Mutating a minibinder against a Knr4/Smi1-like protein

The target was a Knr4/Smi1-like domain-containing protein from Actinomycetes: MNQTAREFARLRSIIERELPDAAPFLPGASERELDRLATETGLVLPTDLRDLLRVSAGQDDPDQLNGPLNFHHFLTVDEMIEMHRMLTDVVGDLAEPVEQPACLRWTVWSESWLPFLAFQGDCYFLDLAPGELGTVGQVVSRPNVPDLGEPIAPSLAAFLARAADLVEAGRVKVEESTLVLLDLH

The starting design was a 69-residue minibinder: MKKIMKELIEKFGLKTNNEDKLLERLLRFLAEGDDKKIKLIFRNFLPGGDEKKAEEALEFFKKKVKEEK

Computed backbone of the complex, before any changes:
Amino acid sequence: MNQTAREFARLRSIIERELPDAAPFLPGASERELDRLATETGLVLPTDLRDLLRVSAGQDDPDQLNGPLNFHHFLTVDEMIEMHRMLTDVVGDLAEPVEQPACLRWTVWSESWLPFLAFQGDCYFLDLAPGELGTVGQVVSRPNVPDLGEPIAPSLAAFLARAADLVEAGRVKVEESTLVLLDLH
Amino acid sequence: MKKIMKELIEKFGLKTNNEDKLLERLLRFLAEGDDKKIKLIFRNFLPGGDEKKAEEALEFFKKKVKEEK
Repeated sequence: MNQTAREFARLRSIIERELPDAAPFLPGASERELDRLATETGLVLPTDLRDLLRVSAGQDDPDQLNGPLNFHHFLTVDEMIEMHRMLTDVVGDLAEPVEQPACLRWTVWSESWLPFLAFQGDCYFLDLAPGELGTVGQVVSRPNVPDLGEPIAPSLAAFLARAADLVEAGRVKVEESTLVLLDLH
Repeated sequence: MKKIMKELIEKFGLKTNNEDKLLERLLRFLAEGDDKKIKLIFRNFLPGGDEKKAEEALEFFKKKVKEEK
């Protein structure tokens, strides 16, 4: 089992134990679905994202208001495509370049950002075209406010490991059908 | 029209480095009748912008644009 699958399994196990009413995780995506995600977004999917989506392609509850992780739910392939398209259409040209060197290349939105967790207008995304100090595939929290912080993990696999570590260490509050992760940011 | 943006900033805490561009986008979507996209902008540019806040900002924006005409 690859690292991403192991870290997701740790995190999923705790979500299912602590949040028994959370929307169920869907089966893994087919290679055709992964290819469609890449084609529709125009992005080269990182290996750890492919590994995650092969294990589970998000959660099965389009009506769910609160997801299990800081209120965010794991996006399906269709939701990833739709969110990428919607943000590009609506806010994509409102972005400003970030002065380099820096970890991020853009403010607000970039077509090279791929959301994988979402809560209403907020998301966590993979940054596939970072600034000069960043890492391809770095994880960034994108709140409603346009000022983005520094990347919270250098990869999806590292993000999942950190989330699972925090939950196992009890660095979490269980509230309103979610795990609020202390110290994730 | 600059007054509208100033009021959005003051009343709702709207945050942007691109006030003129954001206002132009809001006015364009208003002319197209696309309230959904206007609310998406407010959710992305208002601190703590949940759906209720975005709806309040939308109604405020509509009122102020009408008053300017």

The site centred on a helical stretch of the target, where nonpolar M86, V90 and L94 lay beside acidic D93. The binder's second and third helices rested against it, with further contacts to target loop residues including E96, Q120 and R142. All structures and outcomes here are a structural model's predictions, plausible but untested by experiment. Each round mutated the best design so far, called the reference, and was judged against it.

1. N18L and K21Q changed a loop asparagine that hydrogen-bonded to target E96 and a helix 2 lysine that bonded to the backbone of target D93 and lay against L94. Predicted binding was about unchanged, and the starting design remained the reference. L18 only grazed target L94 and V108, while Q21 kept the L94 contact. New contacts elsewhere, including a backbone hydrogen bond from binder N44 to target V145, may have offset the lost bonds.

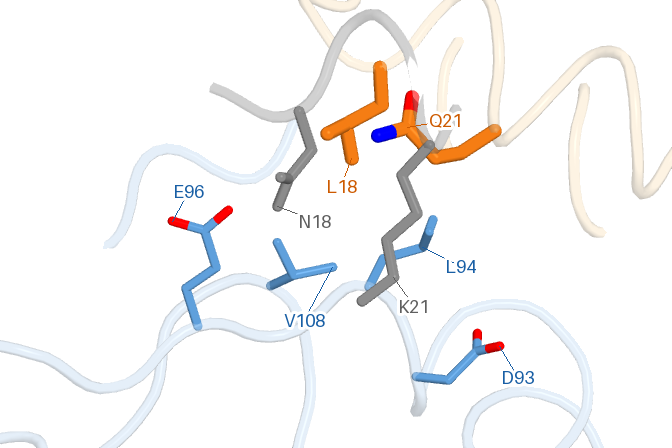
N18L and K21Q, with old side chains in gray, new ones in orange, and target D93, L94, E96 and V108 in blue. Each close-up shows one of several predicted models, with close polar atoms joined by dashes; only those that persist from model to model count as bonds in the text.

2. R25K and R43Y replaced two arginines. R25, in helix 2, formed a salt bridge with target D93 and a hydrogen bond to the V90 backbone; R43, in helix 3, rested on target Q120. The result was a large predicted gain, and this became the reference. K25 kept both polar interactions and also packed against target D93 and L94. Y43 hydrogen-bonded to target Q120 and covered both Q120 and G121. A flat ring probably suited the exposed backbone around a glycine, though either mutation could have driven the gain.

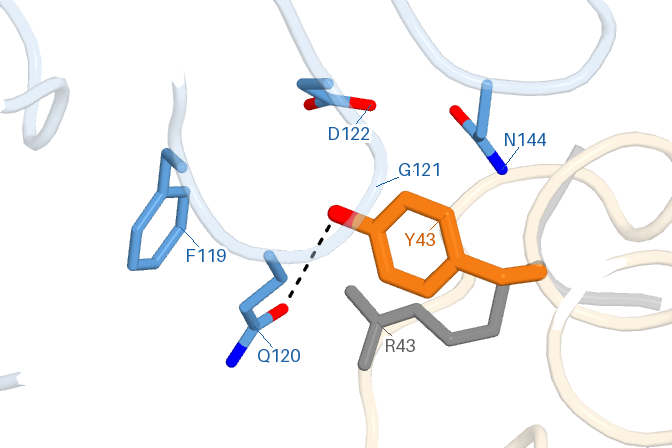
R43Y beside target F119, Q120, G121, D122 and N144.

3. K21A, K36L and E51T altered the lysine at target D93 and L94, a helix 3 lysine touching target M86, and a loop glutamate touching target Q120. By the model, this variant was less likely to bind, and it was dropped. A21 and T51 made only faint contact, L36 made none consistently, and binder Y43 lost its hold on target Q120. The shorter side chains may have lacked the necessary reach.

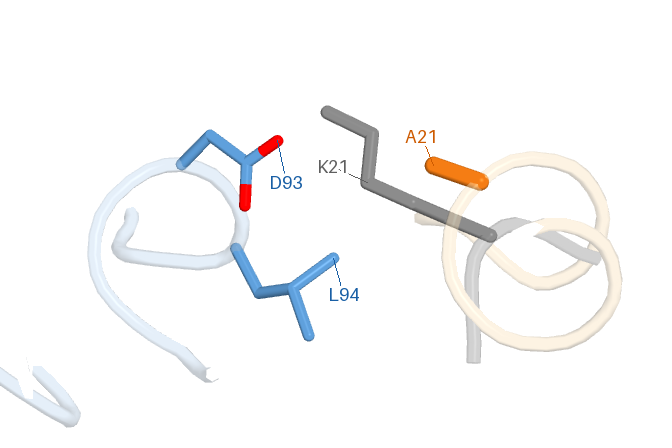
K21A beside target D93 and L94.

4. T16I, I41L and Y43R changed a loop threonine without steady contact, a helix 3 isoleucine on target V90, and the tyrosine at target Q120 and G121. A large predicted loss left the reference in place. I16 stayed unengaged and L41 still met V90, but R43 lacked the tyrosine's hydrogen bond and G121 contact. This suggested that the tyrosine mattered, although the altered branching at position 41 could also have hurt.

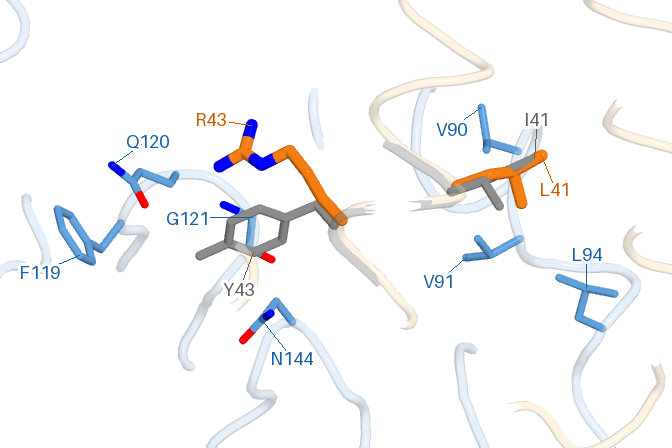
Y43R and I41L with target residues including V90, V91, Q120 and G121.

5. K25R and L40V acted on the lysine at target V90, D93 and L94 and on a helix 3 leucine spanning target M86, L87 and V90. The pair gave a predicted loss and was not kept. R25 retained the salt bridge and added a bond to the target's D89 backbone, but gave up packing on D93 and L94. V40 no longer reached L87. The lost packing seemingly outweighed the extra hydrogen bonding.

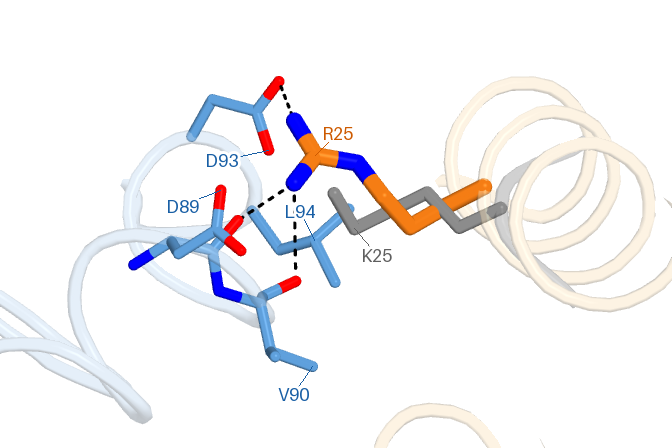
K25R beside target D89, V90, D93 and L94.

6. N18Q, N44V and E51F came next. In the reference, N18 had no steady contact, N44 in helix 3 hydrogen-bonded to target R142 and the V145 backbone, and E51 touched target Q120. The model rated the variant more likely to bind, making it the new reference. Q18 reached target E96 and the L94 backbone with hydrogen bonds, V44 packed against target V91 and R142, and F51 settled among target F71, H72, F119 and D122. That largely aromatic patch plausibly suited a phenyl ring, but all three residues made new contacts, so none could be credited alone.

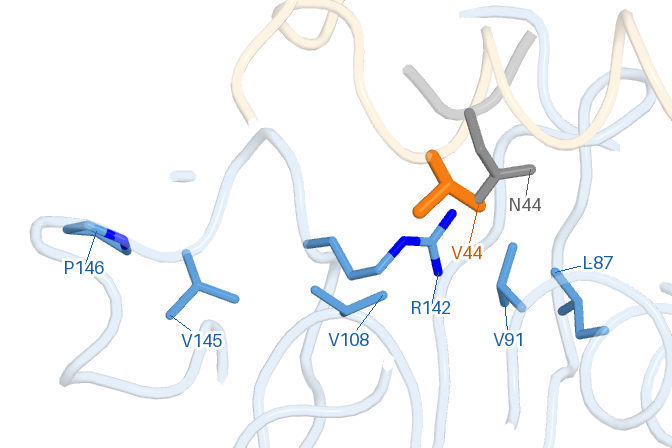
N44V among target L87, V91, V108, R142, V145 and P146.

7. N17L and L22I changed a loop residue that brushed target E96 and a helix 2 residue that brushed target L94. A predicted loss followed, so the reference stood. I22 packed more fully on L94, but L17 had no stable contact, and the salt bridge from binder K21 to target D93 disappeared, as did some packing by binder L40 and V44. The local improvement may have come at the expense of the wider fit.

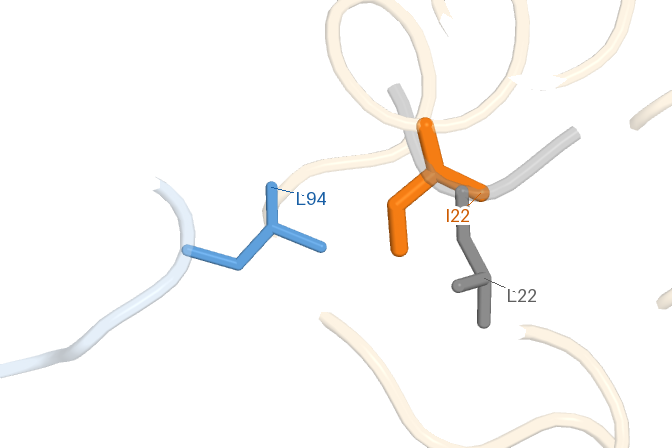
L22I beside target L94.

8. N17Y, L40E and I41F replaced the asparagine near target E96, the leucine lying across target M86, L87, V90 and G121, and the isoleucine on V90. This design was much less likely to bind, by the model, and was discarded. The binder shifted position, with Y17 meeting target V108 and F41 staying on V90. E40 formed a salt bridge with target R85 but sat near the like charge of E82, keeping only M86 of the leucine's partners. Placing a charge on a nonpolar surface was a likely cause of the shift.

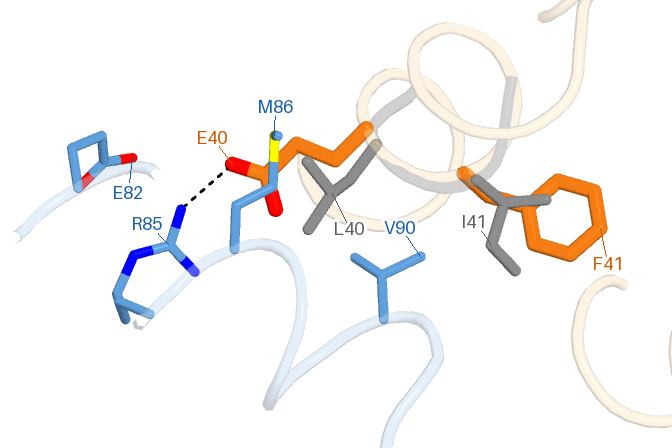
L40E and I41F with target E82, R85, M86 and V90, the old binder laid onto the new pose.

9. Q18I and I41V changed the glutamine bonded to target L94 and E96 and shortened the isoleucine on target V90. The predicted loss was large, and neither mutation was kept. I18 still touched L94, but its side chain could form no hydrogen bonds, and V41 scarcely reached target V90 and V91. Since a nonpolar residue at position 18 had been tolerated in round 1, thinner packing at position 41 may have shared the blame.

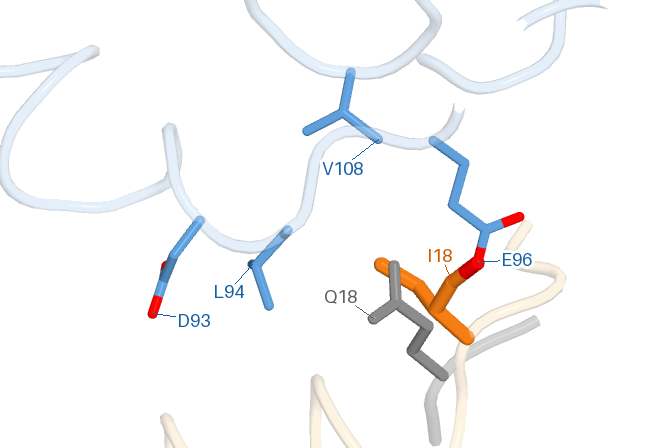
Q18I beside target D93, L94, E96 and V108.

10. L27E, in helix 2, and D34S, in a loop, changed residues with no steady target contact. The model found the variant much less likely to bind, and the reference was retained. Neither new residue engaged the target, yet binder F51 lost target F71 and H72, and binder L40 lost G121. Direct contacts did not explain this; a charge in place of leucine may have disturbed the binder's own fold.

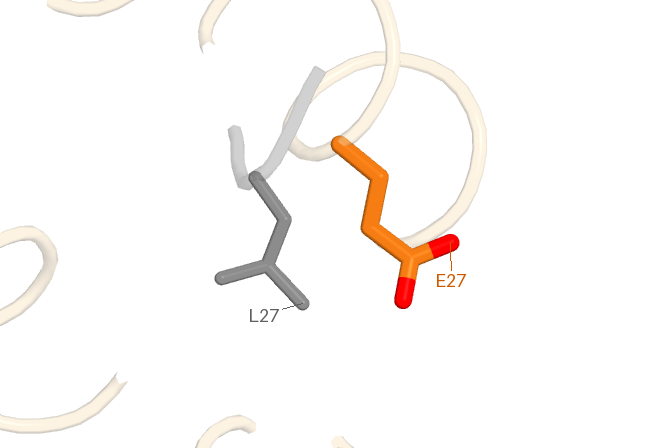
L27E, with no target residue close enough to be drawn.

11. K15F and K69N replaced two loop lysines, the second at the binder's C-terminus, neither in steady contact with the target. They brought a predicted gain, and both entered the reference. F15 packed against target P146, binder N17 gained packing on target E96, and N69 remained unengaged. Aromatic rings often stack well on proline, making F15 the likelier contributor, although it was not tested alone.

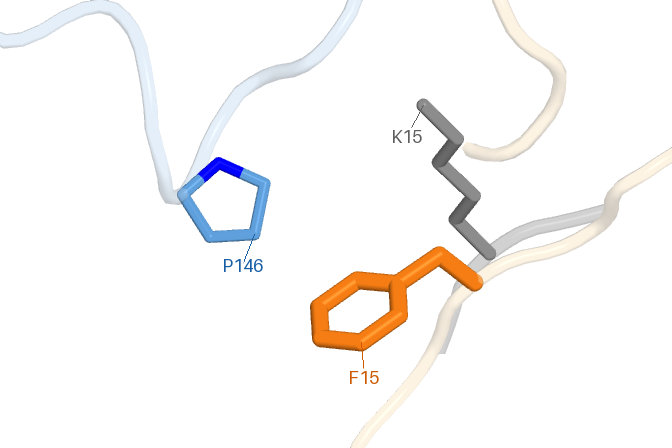
K15F beside target P146.

12. F15D and K25R changed the phenylalanine on target P146 and the lysine at target V90, D93 and L94. The outcome was a large predicted loss, and the variant was set aside. D15 made no steady contact, whereas R25 preserved the lysine's interactions. Binder Y43 also traded its contacts with target Q120 for a bond to D122. Losing the ring on proline seemed the simplest explanation, though arginine had also been on the poorer side of rounds 2 and 5.

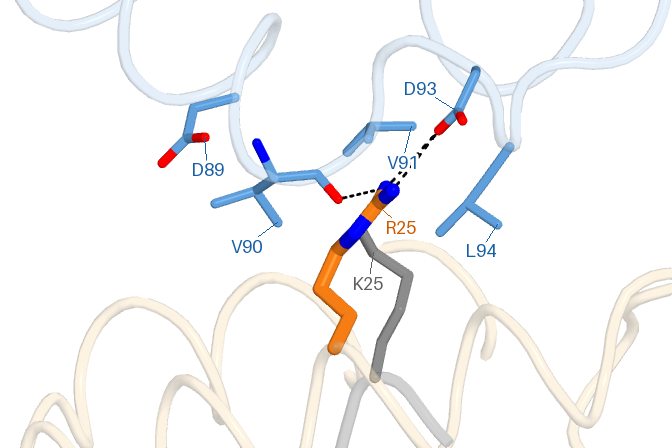
K25R beside target D89, V90, V91, D93 and L94.

13. K25D, L40F and I41P altered the lysine paired with target D93 and the two aliphatic residues gripping target V90 and its surroundings. By the model, binding became much less likely, so the reference held. No reliable placement of the binder emerged, leaving no contacts to interpret. On chemical grounds, aspartate could have repelled D93, phenylalanine could have crowded the interface, and proline could have broken helix 3.

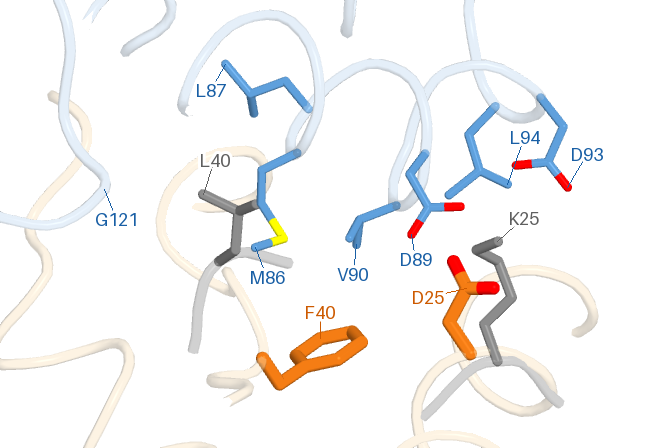
L40F and K25D with target residues including M86, L87, V90 and D93, the variant laid onto the earlier design's pose.

14. F29W and K36M changed a helix 2 phenylalanine on target V90 and the lysine on target M86. The pair produced a large predicted loss and was rejected. W29 still touched V90, but M36 made no lasting contact; binder N17 also let go of target E96, and binder L40 of G121. The bulkier ring may have nudged the helices, though the contacts did not clearly account for so large an effect.

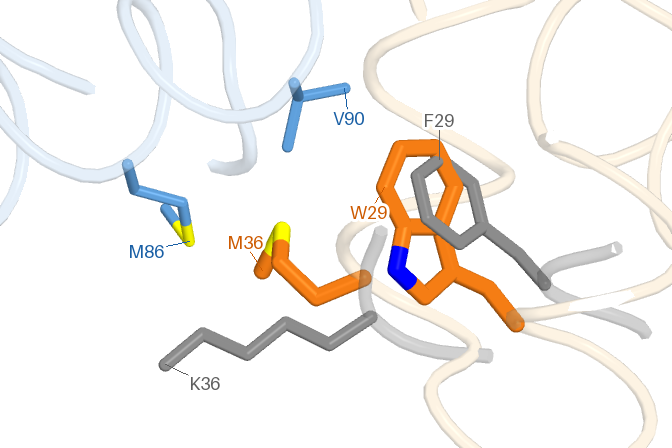
F29W and K36M beside target M86 and V90.

15. P47D and F51Y replaced a loop proline that grazed target N144 and the phenylalanine among target F71, H72, F119 and D122. The variant was less likely to bind, by the model, and was not carried forward. D47 had no steady partner, and Y51 touched only target F119 and Q120. The added hydroxyl may have fitted the aromatic patch poorly, or removing proline may have loosened the loop.

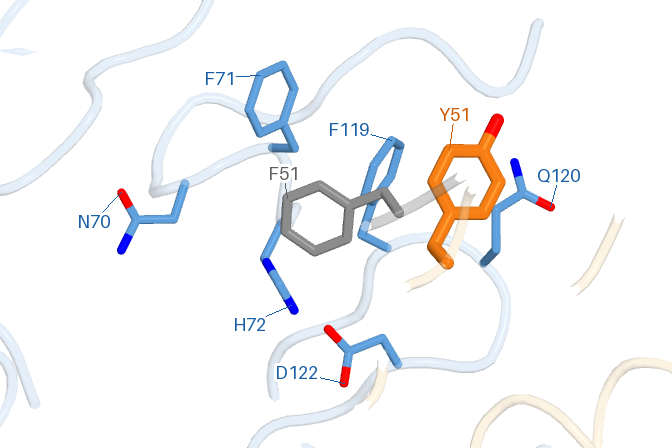
F51Y among target N70, F71, H72, F119, Q120 and D122.

The best design was the reference from round 11, carrying K15F, N18Q, R25K, R43Y, N44V, E51F and K69N. It showed a large predicted gain over the start, and its interface was modelled with confidence.

Its sequence was: MKKIMKELIEKFGLFTNQEDKLLEKLLRFLAEGDDKKIKLIFYVFLPGGDFKKAEEALEFFKKKVKEEN

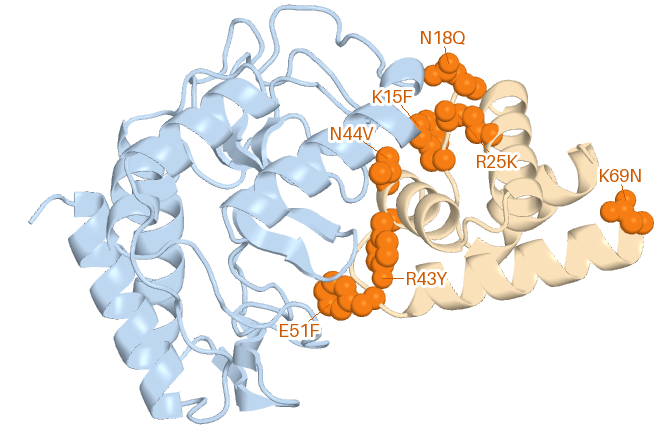
The whole final complex, with the target in pale blue, the binder in pale orange, and side chains that differ from the start as orange spheres.

Against this target, the predictions favored a nonpolar centre, with binder L40, I41, V44, F29 and F45 covering target M86, L87, V90, V91 and L94. Around it they favored aromatic rings on the binder: F15 on target P146, Y43 over Q120 and G121, and F51 against F71, H72 and F119. Along the target's acidic edge they favored lysines and amides, with binder K21 and K25 at D93, K37 at D89, and N17 and Q18 at E96. Binder K36 added contact with target M86.

Because mutations always came in groups, the cautions are inferences. The predictions disfavored every variant that replaced binder L40, I41 or K36, those that removed or altered the three added rings, and those that restored arginine at position 25. They also argued against charge in the nonpolar centre, proline within helix 3, and treating a residue such as binder L27 as free to change merely because it did not touch the target.